Biochemist: The target is a ribosomal-protein-alanine N-acetyltransferase from Hyphomicrobiales: MTIQPAALEDLDAIEALEAAAFTGDRLSRRSLRSFVKAEHRPLIVARFGATVAGYALISKRRDGRTARIYSLAVDPAQGRRGVGRALLQGCERYARAHGCDALRLEVRYDNAAAIALYEKMGYRDFGRHERYYEDGATALRFEKRLAAGNEASPTGGR

The starting design is a 66-residue minibinder: DDYDISEELFDALFRLMKQRRFRRAVRRNRGRRLERVLRYYLRKLGIDPDPEEIEDAMRFLGDFFA

Structure prediction before any mutation:
Amino acid sequence: MTIQPAALEDLDAIEALEAAAFTGDRLSRRSLRSFVKAEHRPLIVARFGATVAGYALISKRRDGRTARIYSLAVDPAQGRRGVGRALLQGCERYARAHGCDALRLEVRYDNAAAIALYEKMGYRDFGRHERYYEDGATALRFEKRLAAGNEASPTGGR
Amino acid sequence: DDYDISEELFDALFRLMKQRRFRRAVRRNRGRRLERVLRYYLRKLGIDPDPEEIEDAMRFLGDFFA
């Protein structure tokens, strides 16, 4: 399994995962294409060979030290293969590479499997947003501190 | 691209972006109409950004919901 920035050929698979994860008002293909082309590479995919098993979209503000996961989706057919964990680790690498010392996300209060994963990976509950989702469900807010992200870049002999 | 907005405003925008009604409003409005809509939602959250900050927030939203 590999974690890589999304390429244009991944757009069909990402759209399919978006459609399966969300009903209505999902990110448009035009928006997804713009994220694929973005220089800072905010859209990443997990692959088993040619098969896209999941994706994540990360965002940050200019000079911000906190990155945010806008969406993270795993193909249900690829469940229990560590895809969610690998995508989350990819988001953490993105955050470190962009000078962030924290990564935040929101998750439905009743998504026990996702909550268990985040806690196992060192994320901590720091708050909530009531009536966050269209059906009125509360989102739990999770954060992981990325303390090693303050290390100076090594100067390599190349 | 880069957006010069406060952490408080960024948190609020991220929360609002998950609401269908807000996303639809962003897609249907431009310029001063979009600013008015955005200030309406932000006021309910107790946030009153200055003109430069609101303009960067509008650009941020435009990049997401093109």
């Amino acid at each position: 399994m590999t974690i890589q920035p999304a390429a244009l050929e991944d757009l069909d698979a990402i759209e399919a995962l978006e459609a399966a994860a969300f009903t209505g008002d999902r990110l448009s293909r035009r928006s997804l294409r713009s994220f694929v082309k973005a220089e800072h590479r905010p859209l990443i995919v997990a692959r088993f060979g040619a098969t896209v098993a999941g994706y994540a979209l990360i965002s940050k503000r200019r000079d911000g030290r906190t990155a945010r996961i806008y969406s993270l989706a795993v193909d249900p057919a690829q469940g229990r293969r560590g895809v969610g964990r690998a995508l989350l680790q990819g988001c953490e690498r993105y955050a470190r590479a962009h000078g962030c010392d924290a990564l935040r996300l929101e998750v439905r209060y009743d998504n026990a499997a996702a909550i268990a994963l985040y806690e196992k990976m060192g994320y901590r509950d720091f708050g909530r947003h009531e009536r966050y989702y269209e059906d009125g469900a509360t989102a739990l807010r999770f954060e992981k501190r990325l303390a090693a992200g303050n290390e100076a870049s090594p100067t390599g002999g190349r | 691209d880069d957006y010069d907005i406060s952490e408080e405003l960024f948190d609020a925008l991220f929360r609002l972006m998950k609401q269908r009604r807000f996303r639809r409003a962003v897609r249907r409005n431009r310029g001063r109409r979009l600013e008015r809509v955005l200030r309406y939602y932000l006021r309910k959250l107790g946030i009153d950004p200055d003109p430069e900050e609101i303009e960067d927030a509008m650009r941020f939203l435009g990049d997401f919901f093109a």

Where does it sit?

Structural biologist: Against an arginine-rich surface with aromatic patches. The binder's opening loop follows target Arg61 and Arg62, its first helix crosses Arg68, Tyr70 and Tyr132, and its C-terminal end reaches Ser31 and Phe35. All structures and binding effects here are computed, not measured in a laboratory.

Biochemist: What does the binder edit D56E do?

Structural biologist: Asp56, in helix 4, has no lasting target contact. The mutant ranks higher and becomes the incumbent, the design that further edits build on. Glu56 grazes target Arg62, so its longer reach may bring opposite charges closer.

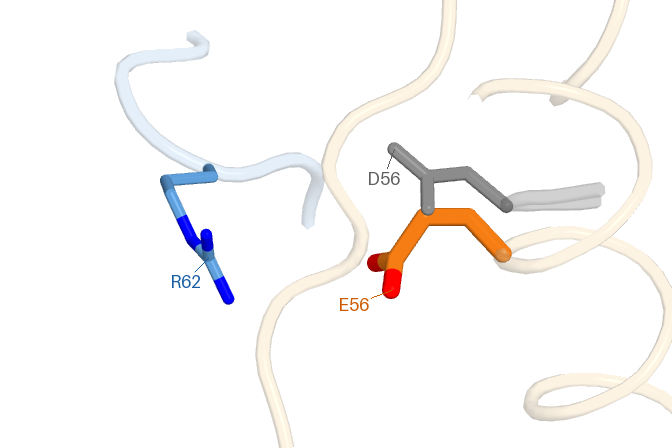
D56E beside target Arg62, with the old side chain gray, the new one orange and the target blue. Here and below, any dashes link polar atoms that lie close in one sampled model; the discussion ignores those that don't recur across predictions.

Biochemist: And K18Q, Q19K, A57G and A66Q?

Structural biologist: Lys18 touches target Asp25 and Tyr132, Ala66 meets target Ser28, Arg30 and Ser31, and the others have no steady partner. Predicted affinity is higher, and all four carry forward. Gln18 gives up the Asp25 salt bridge, but Lys19 hydrogen-bonds to the target backbone at Arg131, Tyr132 and Tyr133, and Gln66 to target Ser34. Those bonds plausibly outweigh the loss.

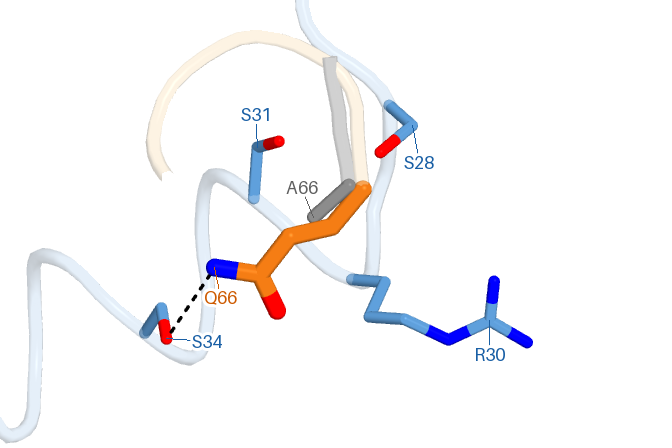
A66Q with target Ser28, Arg30, Ser31 and Ser34.

Biochemist: What about F10M and D63A?

Structural biologist: Phe10 lies against target Ser59, Lys60, Arg61 and Arg68, and Asp63 against target Ser31 and Phe35. The pair is predicted to stabilize the complex and joins the incumbent. Met10 keeps all but Lys60, and Ala63 keeps both partners. Flexible methionine may fit better, or alanine may suit the aromatic neighbor better than a charge.

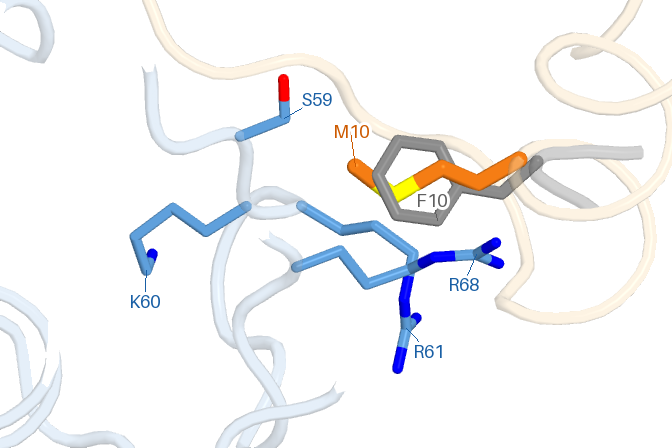
F10M with target Ser59, Lys60, Arg61 and Arg68.

Biochemist: F14I?

Structural biologist: Phe14, in helix 1, rests on target Ser59, Arg68 and Tyr70. Predicted affinity is essentially unchanged, so the incumbent stays. Ile14 retains Arg68 and Tyr70, suggesting that a ring is dispensable.

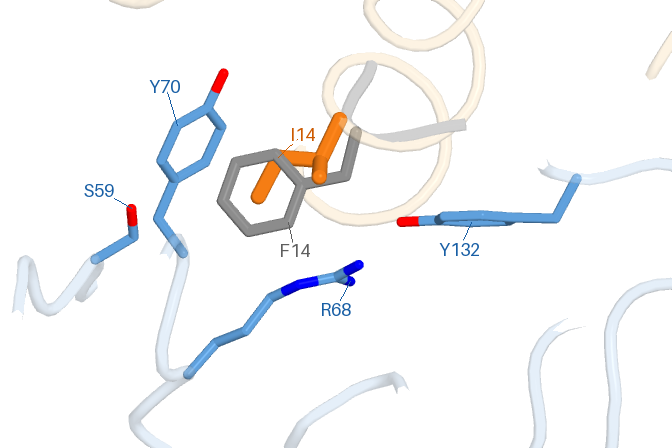
F14I with target Ser59, Arg68 and Tyr70.

Biochemist: How about D11S, F14L, F60I and A63I?

Structural biologist: Asp11 forms salt bridges with target Arg68 and Arg141, Phe60 brushes target Ser59, and Phe14 and Ala63 sit as described. This mutant ranks far lower and cannot be placed reliably. Losing the acid is a plausible cause, though not an isolated one.

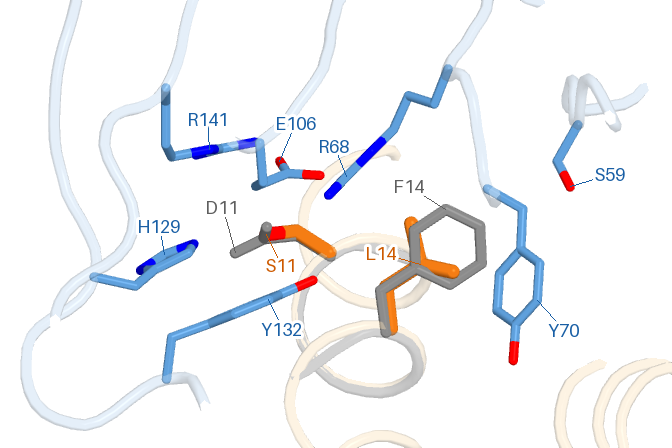
D11S and F14L overlaid on the incumbent's pose, near target Arg68, Tyr70 and Arg141.

Biochemist: E7D, M10Y, A63E and Q66A?

Structural biologist: Glu7 pairs with target Arg61 and Arg104, with Met10 nearby, while Ala63 and Gln66 bond to target Ser31. The set is computed to be strongly unfavorable. Tyr10 adds hydrogen bonds, but the shorter Asp7 loses Arg104 and Ala66 loses target Ser34, so reach probably matters.

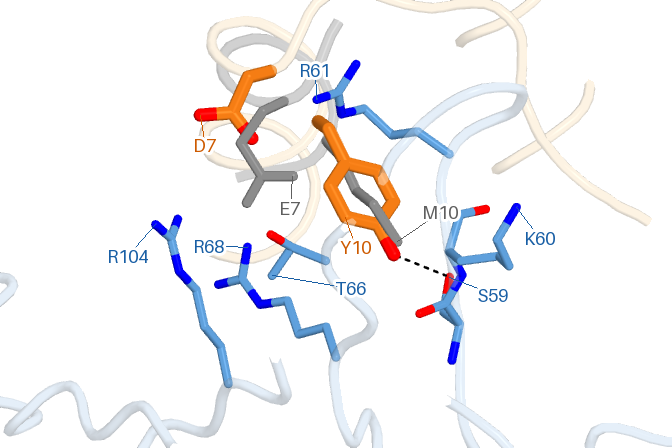
M10Y and E7D with target Ser59, Arg61 and Arg104.

Biochemist: What happens with D2W, D4Y, F64L and Q66T?

Structural biologist: Both aspartates touch target Arg62, Phe64 nestles among target Leu27, Phe35 and Tyr70, and Gln66 bonds to target serines. Predicted affinity is much lower. Leu64 keeps its neighbors, but Trp2 loses a backbone bond and Thr66 scarcely reaches the target. Loosening both ends may be responsible.

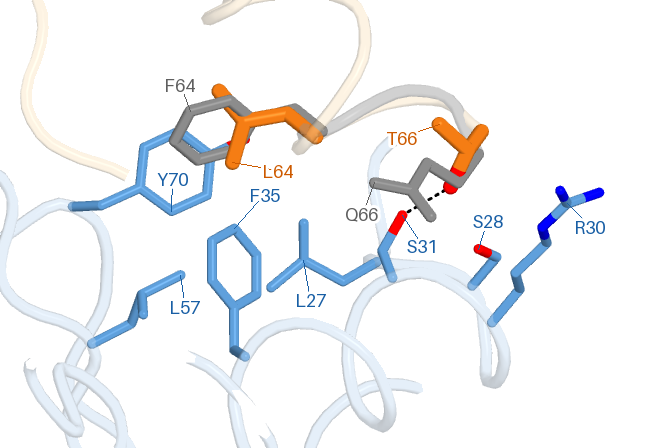
F64L and Q66T with target Leu27, Ser31, Phe35 and Tyr70.

Biochemist: And I5L, E7D, F14M and R15H?

Structural biologist: Ile5 and Glu7 hold target Arg61, Phe14 meets target Tyr70, and Arg15 leans on target His129 and Tyr132. The mutant ranks far lower. With no dependable structure, I can only suspect the shortened acid again.

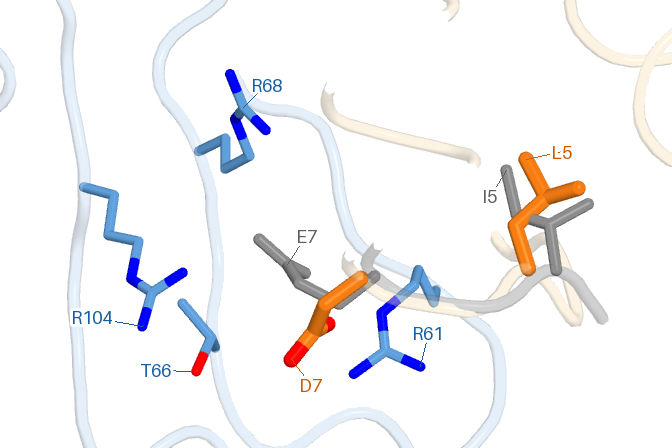
E7D and I5L overlaid on the incumbent's pose, near target Arg61 and Arg104.

Biochemist: D4E with A63G?

Structural biologist: Asp4 touches target Arg62, and Ala63 target Ser31 and Phe35. These edits are predicted to destabilize the complex greatly. Glu4 gains a salt bridge to Arg62, yet Gly63 nearly loses both partners. Glycine removes a methyl group and may fray helix 4.

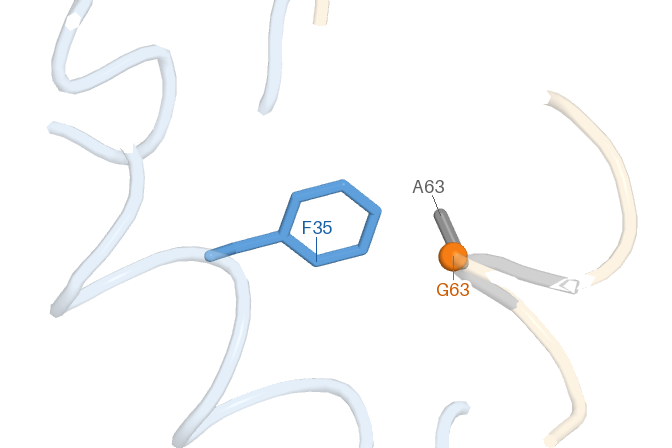
A63G beside target Phe35.

Biochemist: What of S6T, F14D, K19M and F64V?

Structural biologist: Ser6 skims target Arg61, both phenylalanines contact target Tyr70, and Lys19 bonds to the target backbone. The combination is computed to be highly unfavorable, and its placement is uncertain. It probably sacrifices hydrophobic packing, and methionine cannot donate lysine's side-chain hydrogen bonds.

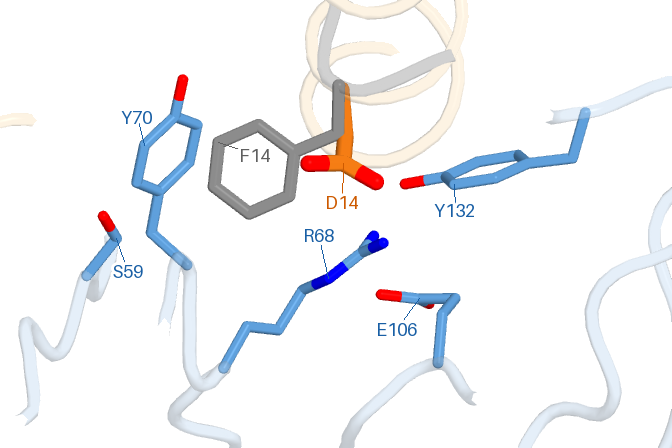
F14D overlaid on the incumbent's pose, near target Arg68, Tyr70 and Glu106.

Biochemist: I5R, S6A, E8K and F14Y?

Structural biologist: Ile5 and Ser6 adjoin target Arg61, Glu8 has no steady partner, and Phe14 covers target Ser59, Arg68 and Tyr70. Predicted affinity is far lower. Tyr14 adds a bond to Ser59, but the opening loop loses its backbone bonds to target Arg61 and Arg62. Those arginines may repel the added positive charge.

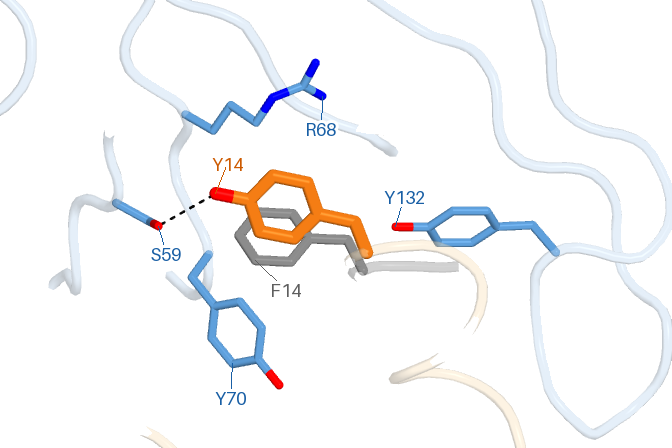
F14Y with target Ser59, Arg68 and Tyr70.

Biochemist: How do I5T and F14V fare?

Structural biologist: Ile5 lies along target Arg61, and Phe14 on the Tyr70 patch. This mutant ranks much lower, with no trustworthy pose. Both replacements are smaller and may pack poorly, but their effects cannot be separated.

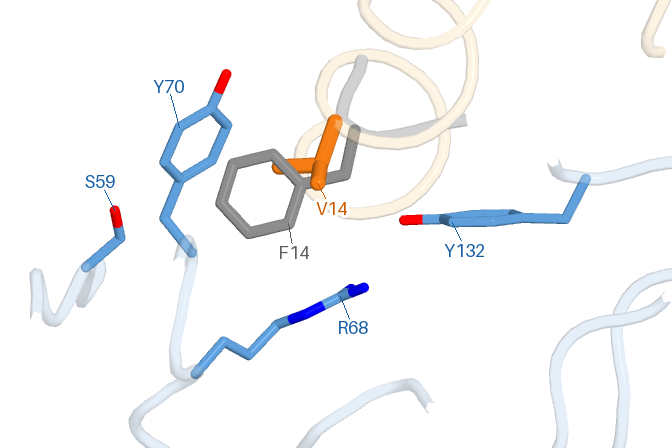
F14V overlaid on the incumbent's pose, near target Ser59, Arg68 and Tyr70.

Biochemist: E7Q and M10Y?

Structural biologist: Glu7 bridges target Arg61 and Arg104, and Met10 touches target Ser59, Arg61 and Arg68. The pair is predicted to destabilize the complex sharply. Gln7 hydrogen-bonds to Arg61 but forms neither salt bridge, while Tyr10 bonds to target Ser59 and Lys60. Either lost charge or tyrosine's bulk could explain it.

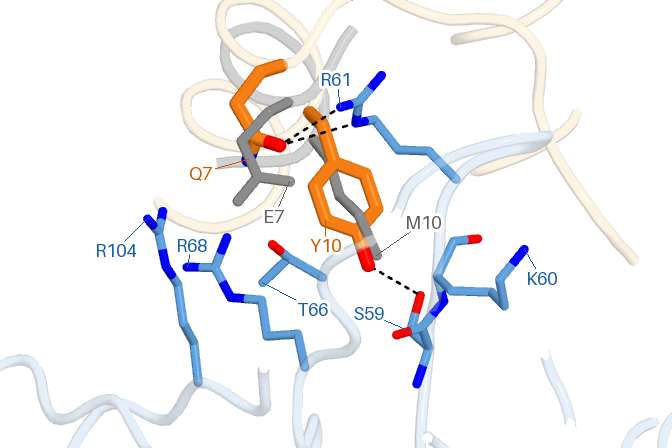
M10Y and E7Q with target Ser59, Lys60, Arg61 and Arg104.

Biochemist: What about Q18K, K19Q, A63D and Q66A?

Structural biologist: Gln18 and Lys19 engage the target's Tyr132 loop, and Ala63 and Gln66 its Ser31 helix. Restoring these starting residues is computed to be unfavorable. Lys18 regains target Asp25, but that apparently cannot replace the side-chain hydrogen bonds of Lys19 and Gln66. Asp63 may contribute too.

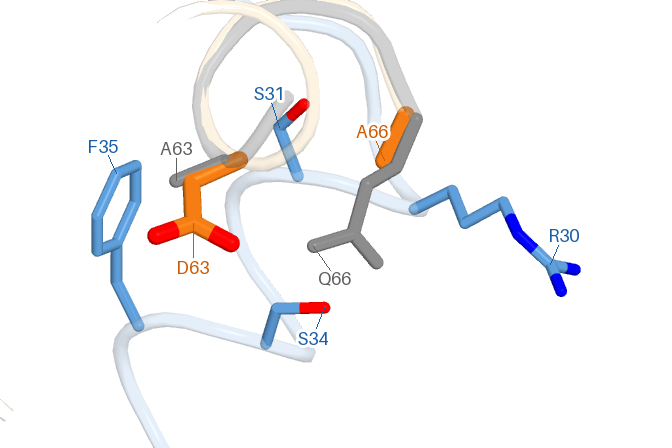
Q66A and A63D with target Ser31, Ser34 and Phe35.

Biochemist: E7F, D11N, Q18R and F64M?

Structural biologist: Both acids pair with target arginines, Gln18 touches target Tyr132 and Tyr133, and Phe64 sits by target Phe35. Predicted affinity is much lower. No reliable arrangement emerges, but neutralizing both acids probably costs their salt bridges.

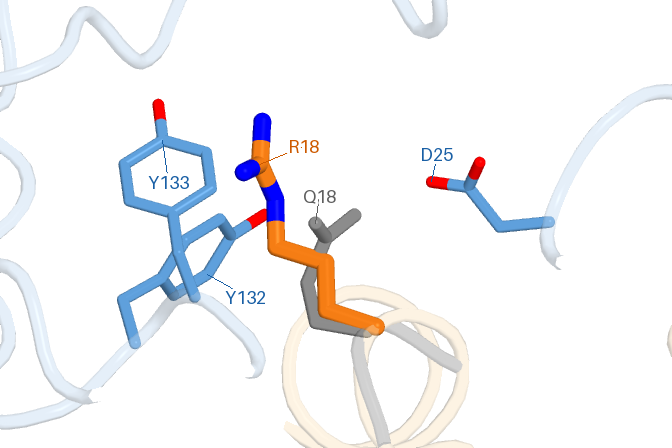
Q18R overlaid on the incumbent's pose, near target Asp25, Tyr132 and Tyr133.

Biochemist: And Y3K, R20Y, R23N and F64W?

Structural biologist: Tyr3 pairs backbones with target Arg62. Arg20 meets target Glu134, Arg23 target Gly24 and Asp25, and Phe64 its hydrophobic patch. The mutant ranks far lower. Trp64 additionally reaches target Leu57 and Ser59, but Lys3 loses the backbone pairing. The contacts leave the cause unclear.

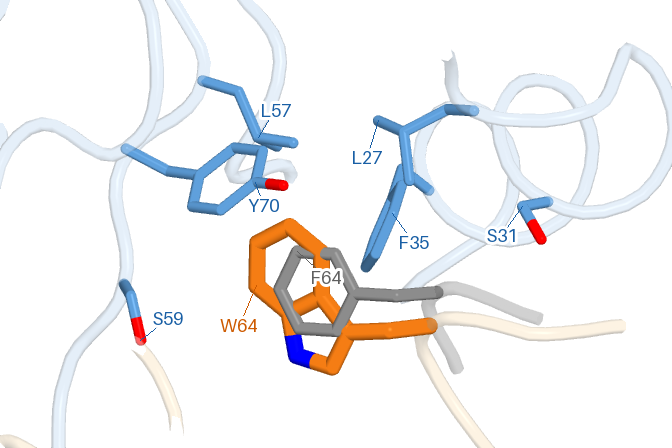
F64W with target Leu27, Phe35, Leu57, Ser59 and Tyr70.

Biochemist: D1V, M10F, Q18F and R20D?

Structural biologist: Asp1 lies near target Glu39, Met10 on target Arg61, Gln18 on target Tyr132, and Arg20 at target Glu134. The set is computed to be very unfavorable. Phe10 regains target Lys60 and Phe18 reaches target Tyr70, but Asp20 loses the backbone bond to Glu134 and may repel it.

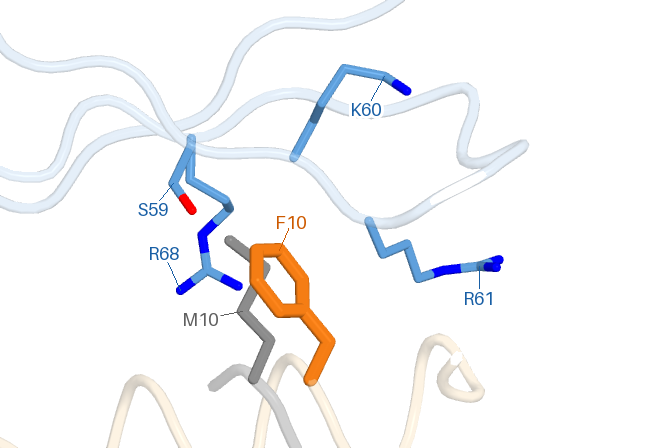
M10F with target Ser59, Lys60, Arg61 and Arg68.

Biochemist: Which design ranks highest overall?

Structural biologist: The incumbent carrying F10M, K18Q, Q19K, D56E, A57G, D63A and A66Q. It ranks far higher than the start, with a confidently predicted interface: DDYDISEELMDALFRLMQKRRFRRAVRRNRGRRLERVLRYYLRKLGIDPDPEEIEEGMRFLGAFFQ

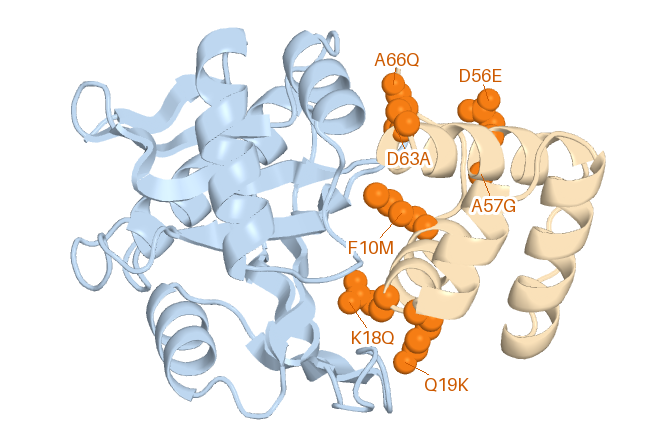
The final complex, with the target pale blue, the binder pale orange and side chains that differ from the start as orange spheres.

Biochemist: What does this target want from a binder?

Structural biologist: The predictions favor acids facing its arginines: binder Glu7, long enough to reach target Arg104, and Asp11. They favor hydrophobic packing from Met10, phenylalanine or isoleucine at 14, Ala63 and Phe64. They also favor hydrogen bonds from Lys19 and Gln66, glutamate at 56, and an opening loop, including Ile5, whose backbone holds target Arg61 and Arg62.

They disfavor neutralizing those acids, adding positive charge to the opening loop, and placing tyrosine at 10, an acid at 20 or glycine at 63. Most edits come in groups, so these individual preferences remain inferences.